# Substitutions in an antibody Fv against an Alteromonadales adhesin regulator

The target is an adhesin biosynthesis transcription regulatory family protein from Alteromonadales, possibly a single domain of it.

Target sequence: MKYLIQGGESSKRIALLLSLTRIDSKAIREALEDHYVLGVQDIVAVARHSVDRGNFTRAQKRLENVAATVEQIKELDWAKFIASGISQRLKDRM

Starting Fv, numbered sequentially along each chain: VH: QVQLVQSGAEVKKPGASVKVSCKAFGYTFTEYNMHWVRQAPGQGLEWVGWINIWGGAPNYAQKFQGRVTMTRDTSISTAYMELSRLRSDDTAVYYCARRDNDDLGLDIWGQGTMVTVSS VL: DIQMTQSPSSVSASVGDRVTIACRASESISNILNWYQQRPGKAPQLLIYAASSLQSGVPSRFSGSGSGTDFTLTINSLQPEDFATYYCQQTWSALLTFGGGTKLEIK

Structure prediction before any mutation:
């Protein structure tokens, strides 16, 4: 399942997701931002930063796994919020 | 047969809006992104923006920011471009074009939609 | 934005001639440049991608070259169907830009 959208992510969101990875190559981090934030195609992003295509693909996969985990945490947190009763006042306002 | 079929010509007054549709045939619509390009009579090609079909996220040329909205309906394989607060210099043929994932070219183009803005 | 400058804006040539059209980018775009052909009253068609690769179905008399900022499209032995307007386009940026076009007219 694909959680990251080419050209549809914010710089802040990508930076936060990257902070949850061990990806520390500046070139790879910049190529990922070009692709997900600026909307540059993946083959152009790797060319712009002289990044190995295989390394970039692995980095994308790692970032997608982190994004998927974050979505699962958000689902659990929302369920917990509902169960706590605090959300009942918010739900009633909706 | 891969093709893009656009809605018909439109005549609009200044200040109005226009919404052009672009229906895709013969390929998996959500696997390719859609670009919009316009051409004023006798002029060159001008890029308007693109939309990520899978995610629905648009990106616009700065010139059109605030006046253009790109959307899609994946259930009918159709992309849309809406341009608001029309001016006479928005008179142009508007094309949708699919961007190829491998060669990065706009490899399939719609037939074009003439939008005429006149008082 | 990356600006694309085409020259000449128009050229007259005869069937059988060799024609070269130039395109210059305002900054390096590697080889990430496309060429389109537009016949009168028709939508543009992709001709060349990645500066030098021919799109499927494009005759071998068309060729592209260049990298960085300077690119050329060459048409060897012009045919009647080649009289059209030609556009270069960069896709190095997420913000695509076209050249101003070169109209190829029959002499």
């Amino acid at each position: 399942m694909k959680y990251l959208i080419q050209g549809g992510e914010s710089s802040k969101r990508i930076a936060l997701l990257l902070s949850l990875t061990r990806i520390d190559s500046k070139a790879i981090r910049e190529a990922l931002e070009d692709h997900y934030v600026l909307g540059v195609q993946d083959i152009v992003a790797v060319a712009r930063h002289s990044v190995d295509r295989g390394n970039f693909t692995r980095a994308q996969k790692r970032l997608e796994n982190v994004a998927a985990t974050v979505e699962q945490i958000k689902e659990l947190d929302w369920a917990k919020f509902i169960a706590s009763g605090i959300s009942q006042r918010l739900k009633d306002r909706m | 047969q891969v093709q893009l079929v656009q809605s018909g010509a439109e005549v609009k007054k200044p200040g109005a809006s226009v919404k052009v549709s672009c229906k895709a045939f013969g390929y998996t619509f959500t696997e390719y992104n859609m670009h919009w390009v316009r051409q004023a009579p006798g002029q060159g090609l001008e890029w308007v923006g693109w939309i990520n079909i899978w995610g629905g996220a648009p990106n616009y040329a700065q010139k059109f920011q605030g006046r253009v909205t790109m959307t899609r309906d994946t259930s009918i394989s159709t992309a849309y471009m809406e341009l608001s607060r029309l001016r006479s210099d928005d008179t142009a043929v508007y094309y949708c074009a699919r961007r190829d994932n491998d060669d990065l070219g706009l490899d399939i183009w719609g037939q074009g939609t003439m939008v005429t803005v006149s008082s | 934005d990356i600006q694309m400058t085409q020259s000449p804006s128009s050229v007259s040539a005869s069937v059988g001639d060799r024609v070269t059209i130039a395109c210059r980018a305002s900054e390096s775009i590697s080889n990430i440049l496309n060429w389109y052909q537009q016949r009168p009253g028709k939508a543009p068609q992709l001709l060349i991608y990645a500066a030098s690769s021919l799109q499927s179905g494009v005759p071998s008399r068309f060729s592209g070259s260049g990298s960085g900022t300077d690119f050329t499209l060459t048409i060897n032995s012009l045919q009647p169907e080649d009289f059209a307007t030609y556009y270069c386009q960069q896709t190095w940026s997420a913000l695509l830009t076209f050249g101003g076009g070169t109209k190829l007219e029959i002499k």

All structures and binding outcomes here are predicted, and none has been measured.

## Round 1: heavy A57L + R99V

If heavy A57L + R99V is introduced, binding is predicted to weaken sharply. Heavy Ala57 in CDR-H2 only grazes target Ile5 and Gly8, while heavy Arg99 in CDR-H3 rests against target Gln41. The variant cannot be placed reliably on the target. Valine may be too short to reach Gln41, or leucine may crowd its neighbours, and the pair cannot separate these explanations.

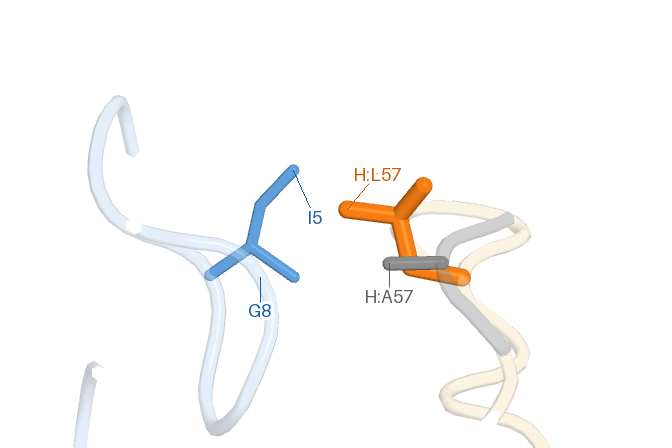
Heavy A57L beside target Ile5 and Gly8, with the old side chain gray, the new one orange and target residues blue. Dashes in these pictures mark polar contacts in a single prediction; the description keeps to bonds found in a majority of the models.

## Round 2: heavy D100S + D102E

With heavy D100S + D102E in place, the modelled binder appears to fall far short of the starting design. These CDR-H3 aspartates lightly touch target Gln41 and Ile43, respectively, and no dependable complex emerges once they change. Such faint contacts do not explain the loss, though the aspartates might help shape the loop.

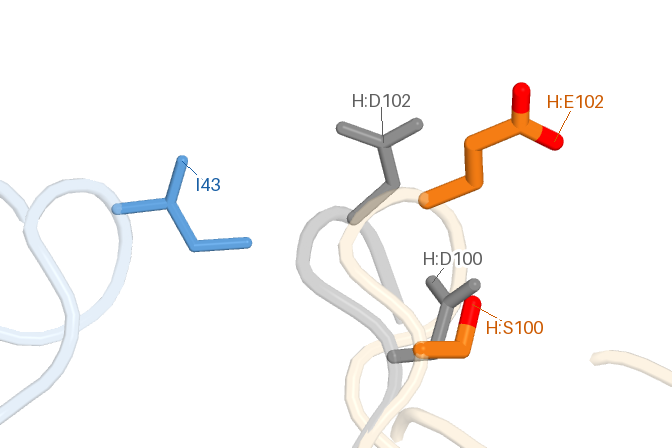
Heavy D100S + D102E laid onto the earlier pose, near target Ile43.

## Round 3: heavy N101D + L104F

When heavy N101D + L104F is modelled, the complex is about as stable as before. In CDR-H3, Asn101 grazes target Gln41 and Ile43, whereas aspartate grazes only Gln41. Heavy Leu104 packs against both, and phenylalanine keeps only Ile43. Heavy Trp54 also loses its packing with target Ile5, and light Trp92 with target Ala47. The aromatic ring seems tolerated beside a hydrophobic residue, but the starting design stays.

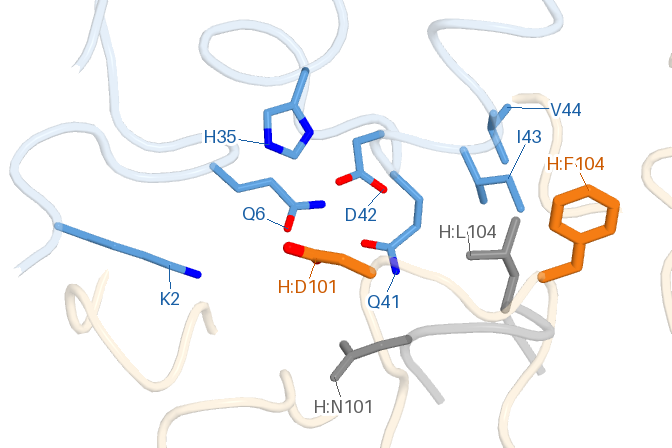
Heavy N101D + L104F with nearby target residues, including Gln41, Ile43 and Val44.

## Round 4: heavy W50I + W54I

Predicted affinity after heavy W50I + W54I stands far below that of the starting design. In CDR-H2, Trp50 covers target Gln6, Gly7 and Gly39, and Trp54 lies against target Lys2 and Ile5. The variant has no convincing binding mode. Glycines expose backbone that suits a broad, flat ring, and a smaller, branched isoleucine probably cannot cover the same surface.

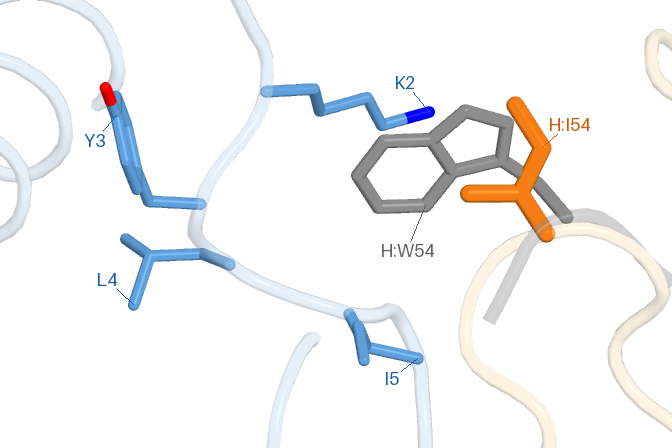
Heavy W54I superposed on the earlier pose, beside target Lys2 through Ile5.

## Round 5: heavy F29S + G55F

Against the starting design, heavy F29S + G55F likely loses heavily on predicted binding. Heavy Phe29 in CDR-H1 makes no lasting target contact, and heavy Gly55 in CDR-H2 just brushes target Ile5. The variant's placement is uncertain. Both changes could disturb the antibody itself, since this phenylalanine usually anchors its loop and glycine permits tight turns.

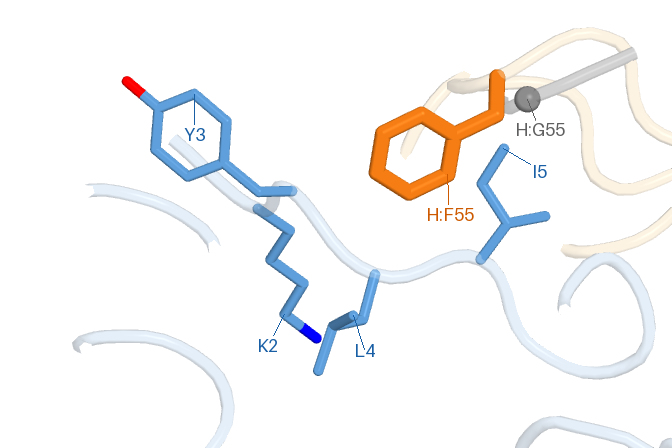
Heavy G55F beside target Lys2 through Ile5.

## Round 6: heavy L104Q + light W92E

Per the model, binding after heavy L104Q + light W92E moves steeply downward. Light Trp92 in CDR-L3 sits on a target helix at Val44, Ala47 and Arg48, and its backbone hydrogen-bonds to Arg48. Heavy Leu104 meets target Gln41 and Ile43. The variant does not settle into a clear position, plausibly because polar side chains suit this largely hydrophobic patch poorly.

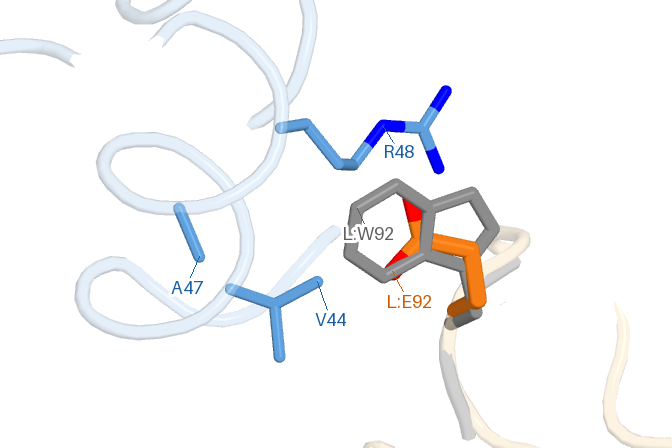
Light W92E laid onto the earlier pose, facing target Val44, Ala47 and Arg48.

## Round 7: heavy G55N + D100I

If heavy G55N + D100I is introduced, binding is expected to become much weaker. Heavy Gly55 and Asp100 only skim target Ile5 and Gln41, respectively, and the new contacts cannot be assigned with confidence. Each position has now featured in two large losses, which hints at a role in loop shape, although neither is changed alone.

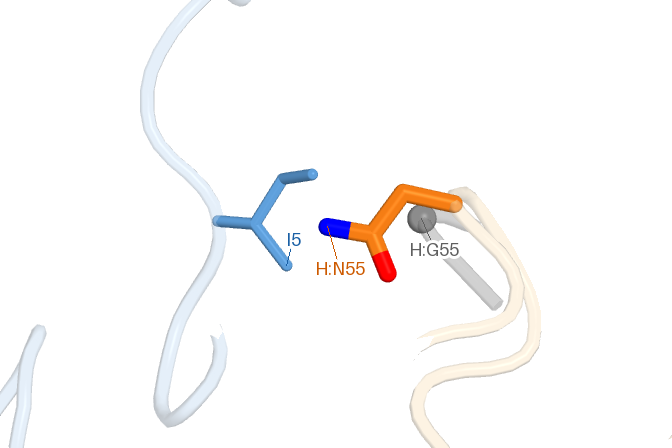
Heavy G55N superposed on the earlier pose, next to target Ile5.

## Round 8: heavy N101Y + D102V

With heavy N101Y + D102V in place, the binder is predicted to badly underperform the starting design. Heavy Asn101 brushes target Gln41 and Ile43, and heavy Asp102 brushes Ile43. More hydrophobic side chains might seem a good match for isoleucine, yet no trustworthy complex results. This stretch of CDR-H3 may prefer small polar residues.

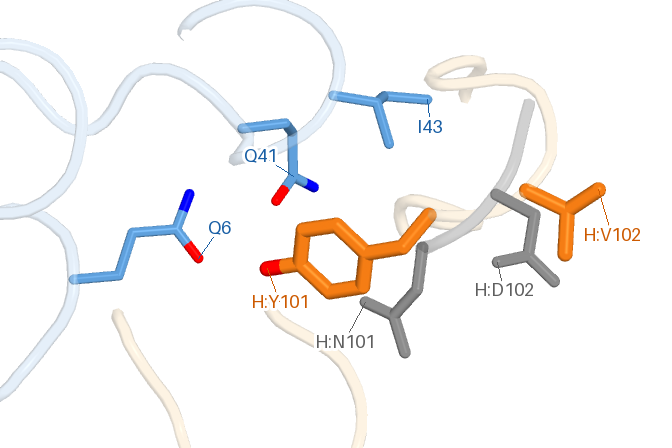
Heavy N101Y + D102V laid onto the earlier pose, with target Gln6, Gln41 and Ile43.

## Round 9: light A94P

When light A94P is modelled, the complex is strongly stabilized. Light Ala94 in CDR-L3 contacts target Leu38 and Gly39, whereas proline contacts Leu38 and Val40. Heavy Arg99 gains a hydrogen bond to target Gln41, while heavy Trp54 loses its packing with target Ile5 and heavy Leu104 with Gln41.

Because the substitution is made alone, it gets the credit. Proline probably offers more nonpolar surface to the two aliphatic side chains while also stiffening the loop. This becomes the best design so far.

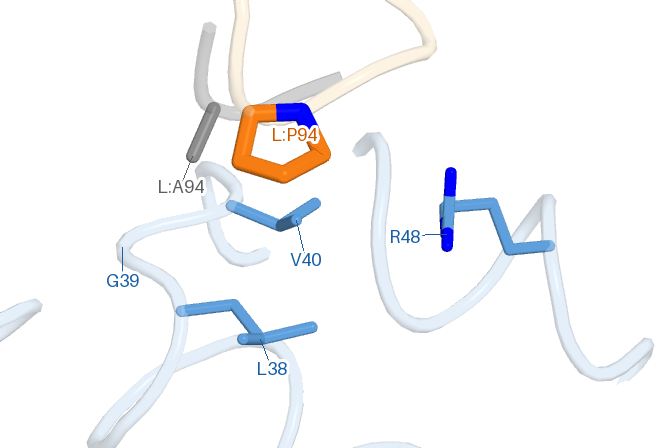
Light A94P with target Leu38, Gly39, Val40 and Arg48.

## Round 10: heavy L104P + light S53N

Computed affinity after heavy L104P + light S53N stands above that of the best design so far. Heavy Leu104 packs against target Ile43, while proline merely grazes target Gln41 and Val44. Light position 53 in CDR-L2 has no persistent contact before or after. The contacts do not explain the gain, though proline may favor a useful CDR-H3 shape. Both substitutions are carried forward.

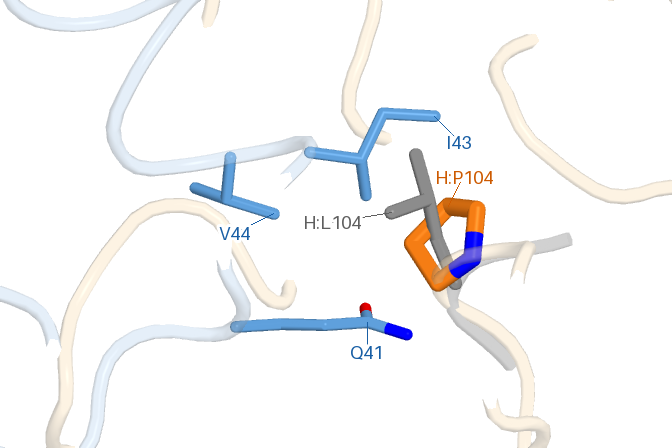
Heavy L104P near target Gln41, Ile43 and Val44.

## Round 11: light W92F + P94A

Against the best design so far, light W92F + P94A likely loses by a wide margin on predicted binding. Light Trp92 rests on target Ala47 and Arg48, and light Pro94 on target Leu38 and Val40. With both made smaller, the binding mode is unresolved. Undoing the helpful proline probably contributes, so the effect of phenylalanine alone remains open.

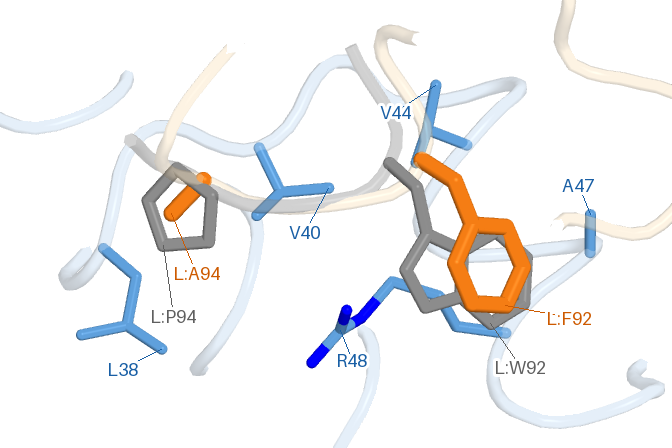
Light W92F + P94A with target Leu38, Val40, Val44, Ala47 and Arg48.

## Round 12: heavy D102V + light S93G

Per the model, binding after heavy D102V + light S93G drops far below the best design so far. Before and after, heavy position 102 skims target Gln41 and Ile43, and light position 93 skims target Arg48. The differences lie elsewhere. Target Gln41 loses its hydrogen bonds with heavy Arg99 and the backbone of heavy Asn101, and light Pro94 loses target Val40, although heavy Trp54 regains target Ile5. One or both original residues may hold their neighbours in position.

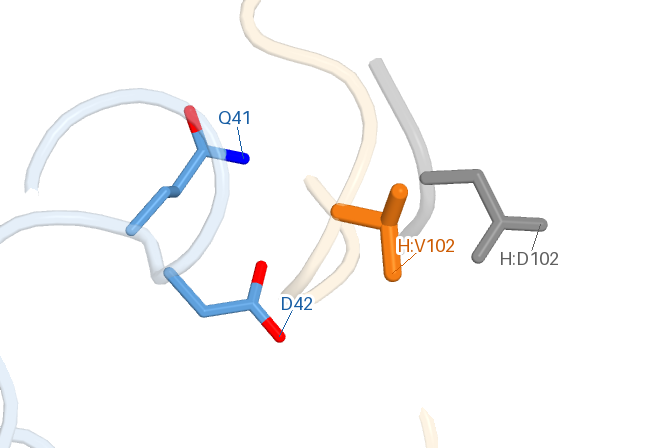
Heavy D102V beside target Gln41 and Asp42.

## Round 13: heavy A57V + D103S

If heavy A57V + D103S is introduced, binding is predicted to improve. Heavy Ala57 barely reaches target Ile5, Gly7 and Gly8, while valine packs against Ile5 and Gly8. Heavy position 103 in CDR-H3 keeps its backbone hydrogen bond to target Gln41, though heavy Asn101 loses its own. Valine filling a small gap is a plausible reason, but serine may contribute too. Both join the best design so far.

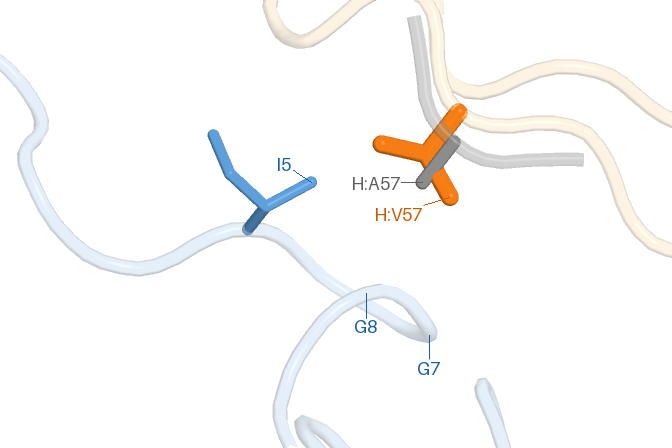
Heavy A57V with target Ile5, Gly7 and Gly8.

## Round 14: light S93R

With light S93R in place, the modelled binder appears much weaker than the best design so far. Both serine and arginine only brush target Arg48, but heavy Asn59 loses its hydrogen bond to the backbone of target Gly7. A bulky positive side chain near Arg48 may repel it or shift the Fv.

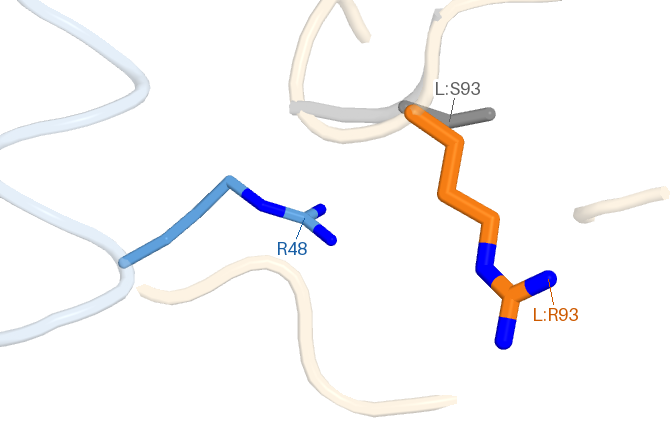
Light S93R next to target Arg48.

## Round 15: heavy P104V + light W92E

When heavy P104V + light W92E is modelled, the complex is severely destabilized. Heavy Pro104 grazes target Gln41, Ile43 and Val44, while light Trp92 packs against target Ala47 and Arg48. The variant cannot be positioned reliably. Glutamate could in principle pair with Arg48, but as in round 6, any attraction seems insufficient to offset the lost ring and the accompanying change at heavy position 104.

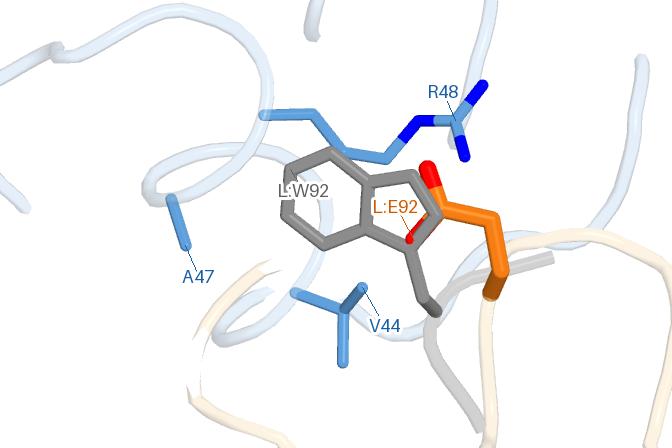
Light W92E superposed on the earlier pose, with target Val44, Ala47 and Arg48.

## What the predictions favor

The best design overall comes from round 13. It carries heavy A57V + D103S + L104P and light S53N + A94P, has a confidently modelled interface, and is predicted to bind far better than the start.

Final sequence: VH: QVQLVQSGAEVKKPGASVKVSCKAFGYTFTEYNMHWVRQAPGQGLEWVGWINIWGGVPNYAQKFQGRVTMTRDTSISTAYMELSRLRSDDTAVYYCARRDNDSPGLDIWGQGTMVTVSS VL: DIQMTQSPSSVSASVGDRVTIACRASESISNILNWYQQRPGKAPQLLIYAASNLQSGVPSRFSGSGSGTDFTLTINSLQPEDFATYYCQQTWSPLLTFGGGTKLEIK

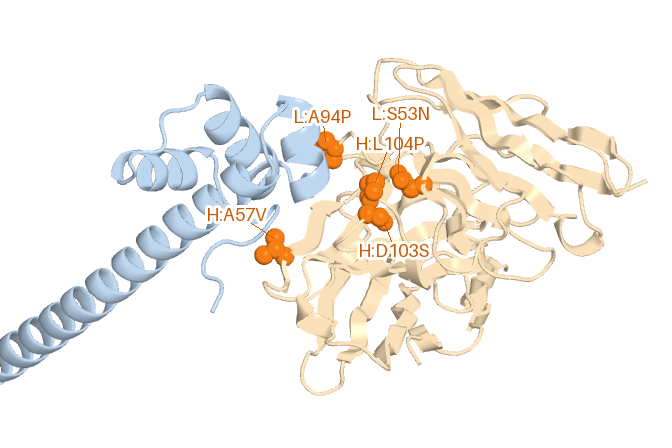
The whole final complex, with the target pale blue, the binder pale orange and side chains that differ from the start as orange spheres.

Along the target's N-terminal loop, the predictions favor broad aromatics at heavy Trp50 and Trp54, and a compact hydrophobic residue at heavy Val57. Asparagines supply hydrogen bonds: heavy Asn33 to target Gln6, and heavy Asn52 and Asn59 to the backbones of target Gln6 and Gly7.

Around target Gln41, they favor polar partners, namely the heavy Arg99 side chain and the backbones of heavy Asp100 and Ser103. Proline fits at heavy position 104, where close packing seems dispensable.

On the light chain, they favor nonpolar cover, with Ile32 on target Val44, Trp92 on target Ala47 and Arg48, and Pro94 on target Leu38 and Val40. That proline is the only gain traced to a single substitution.

The clearest thing to avoid is arginine at light position 93. With less certainty, since the changes come in pairs, the predictions also disfavor replacing the interface tryptophans or heavy Arg99, and altering heavy Gly55, Asp100 or Asp102, which may matter more for loop shape than for direct packing.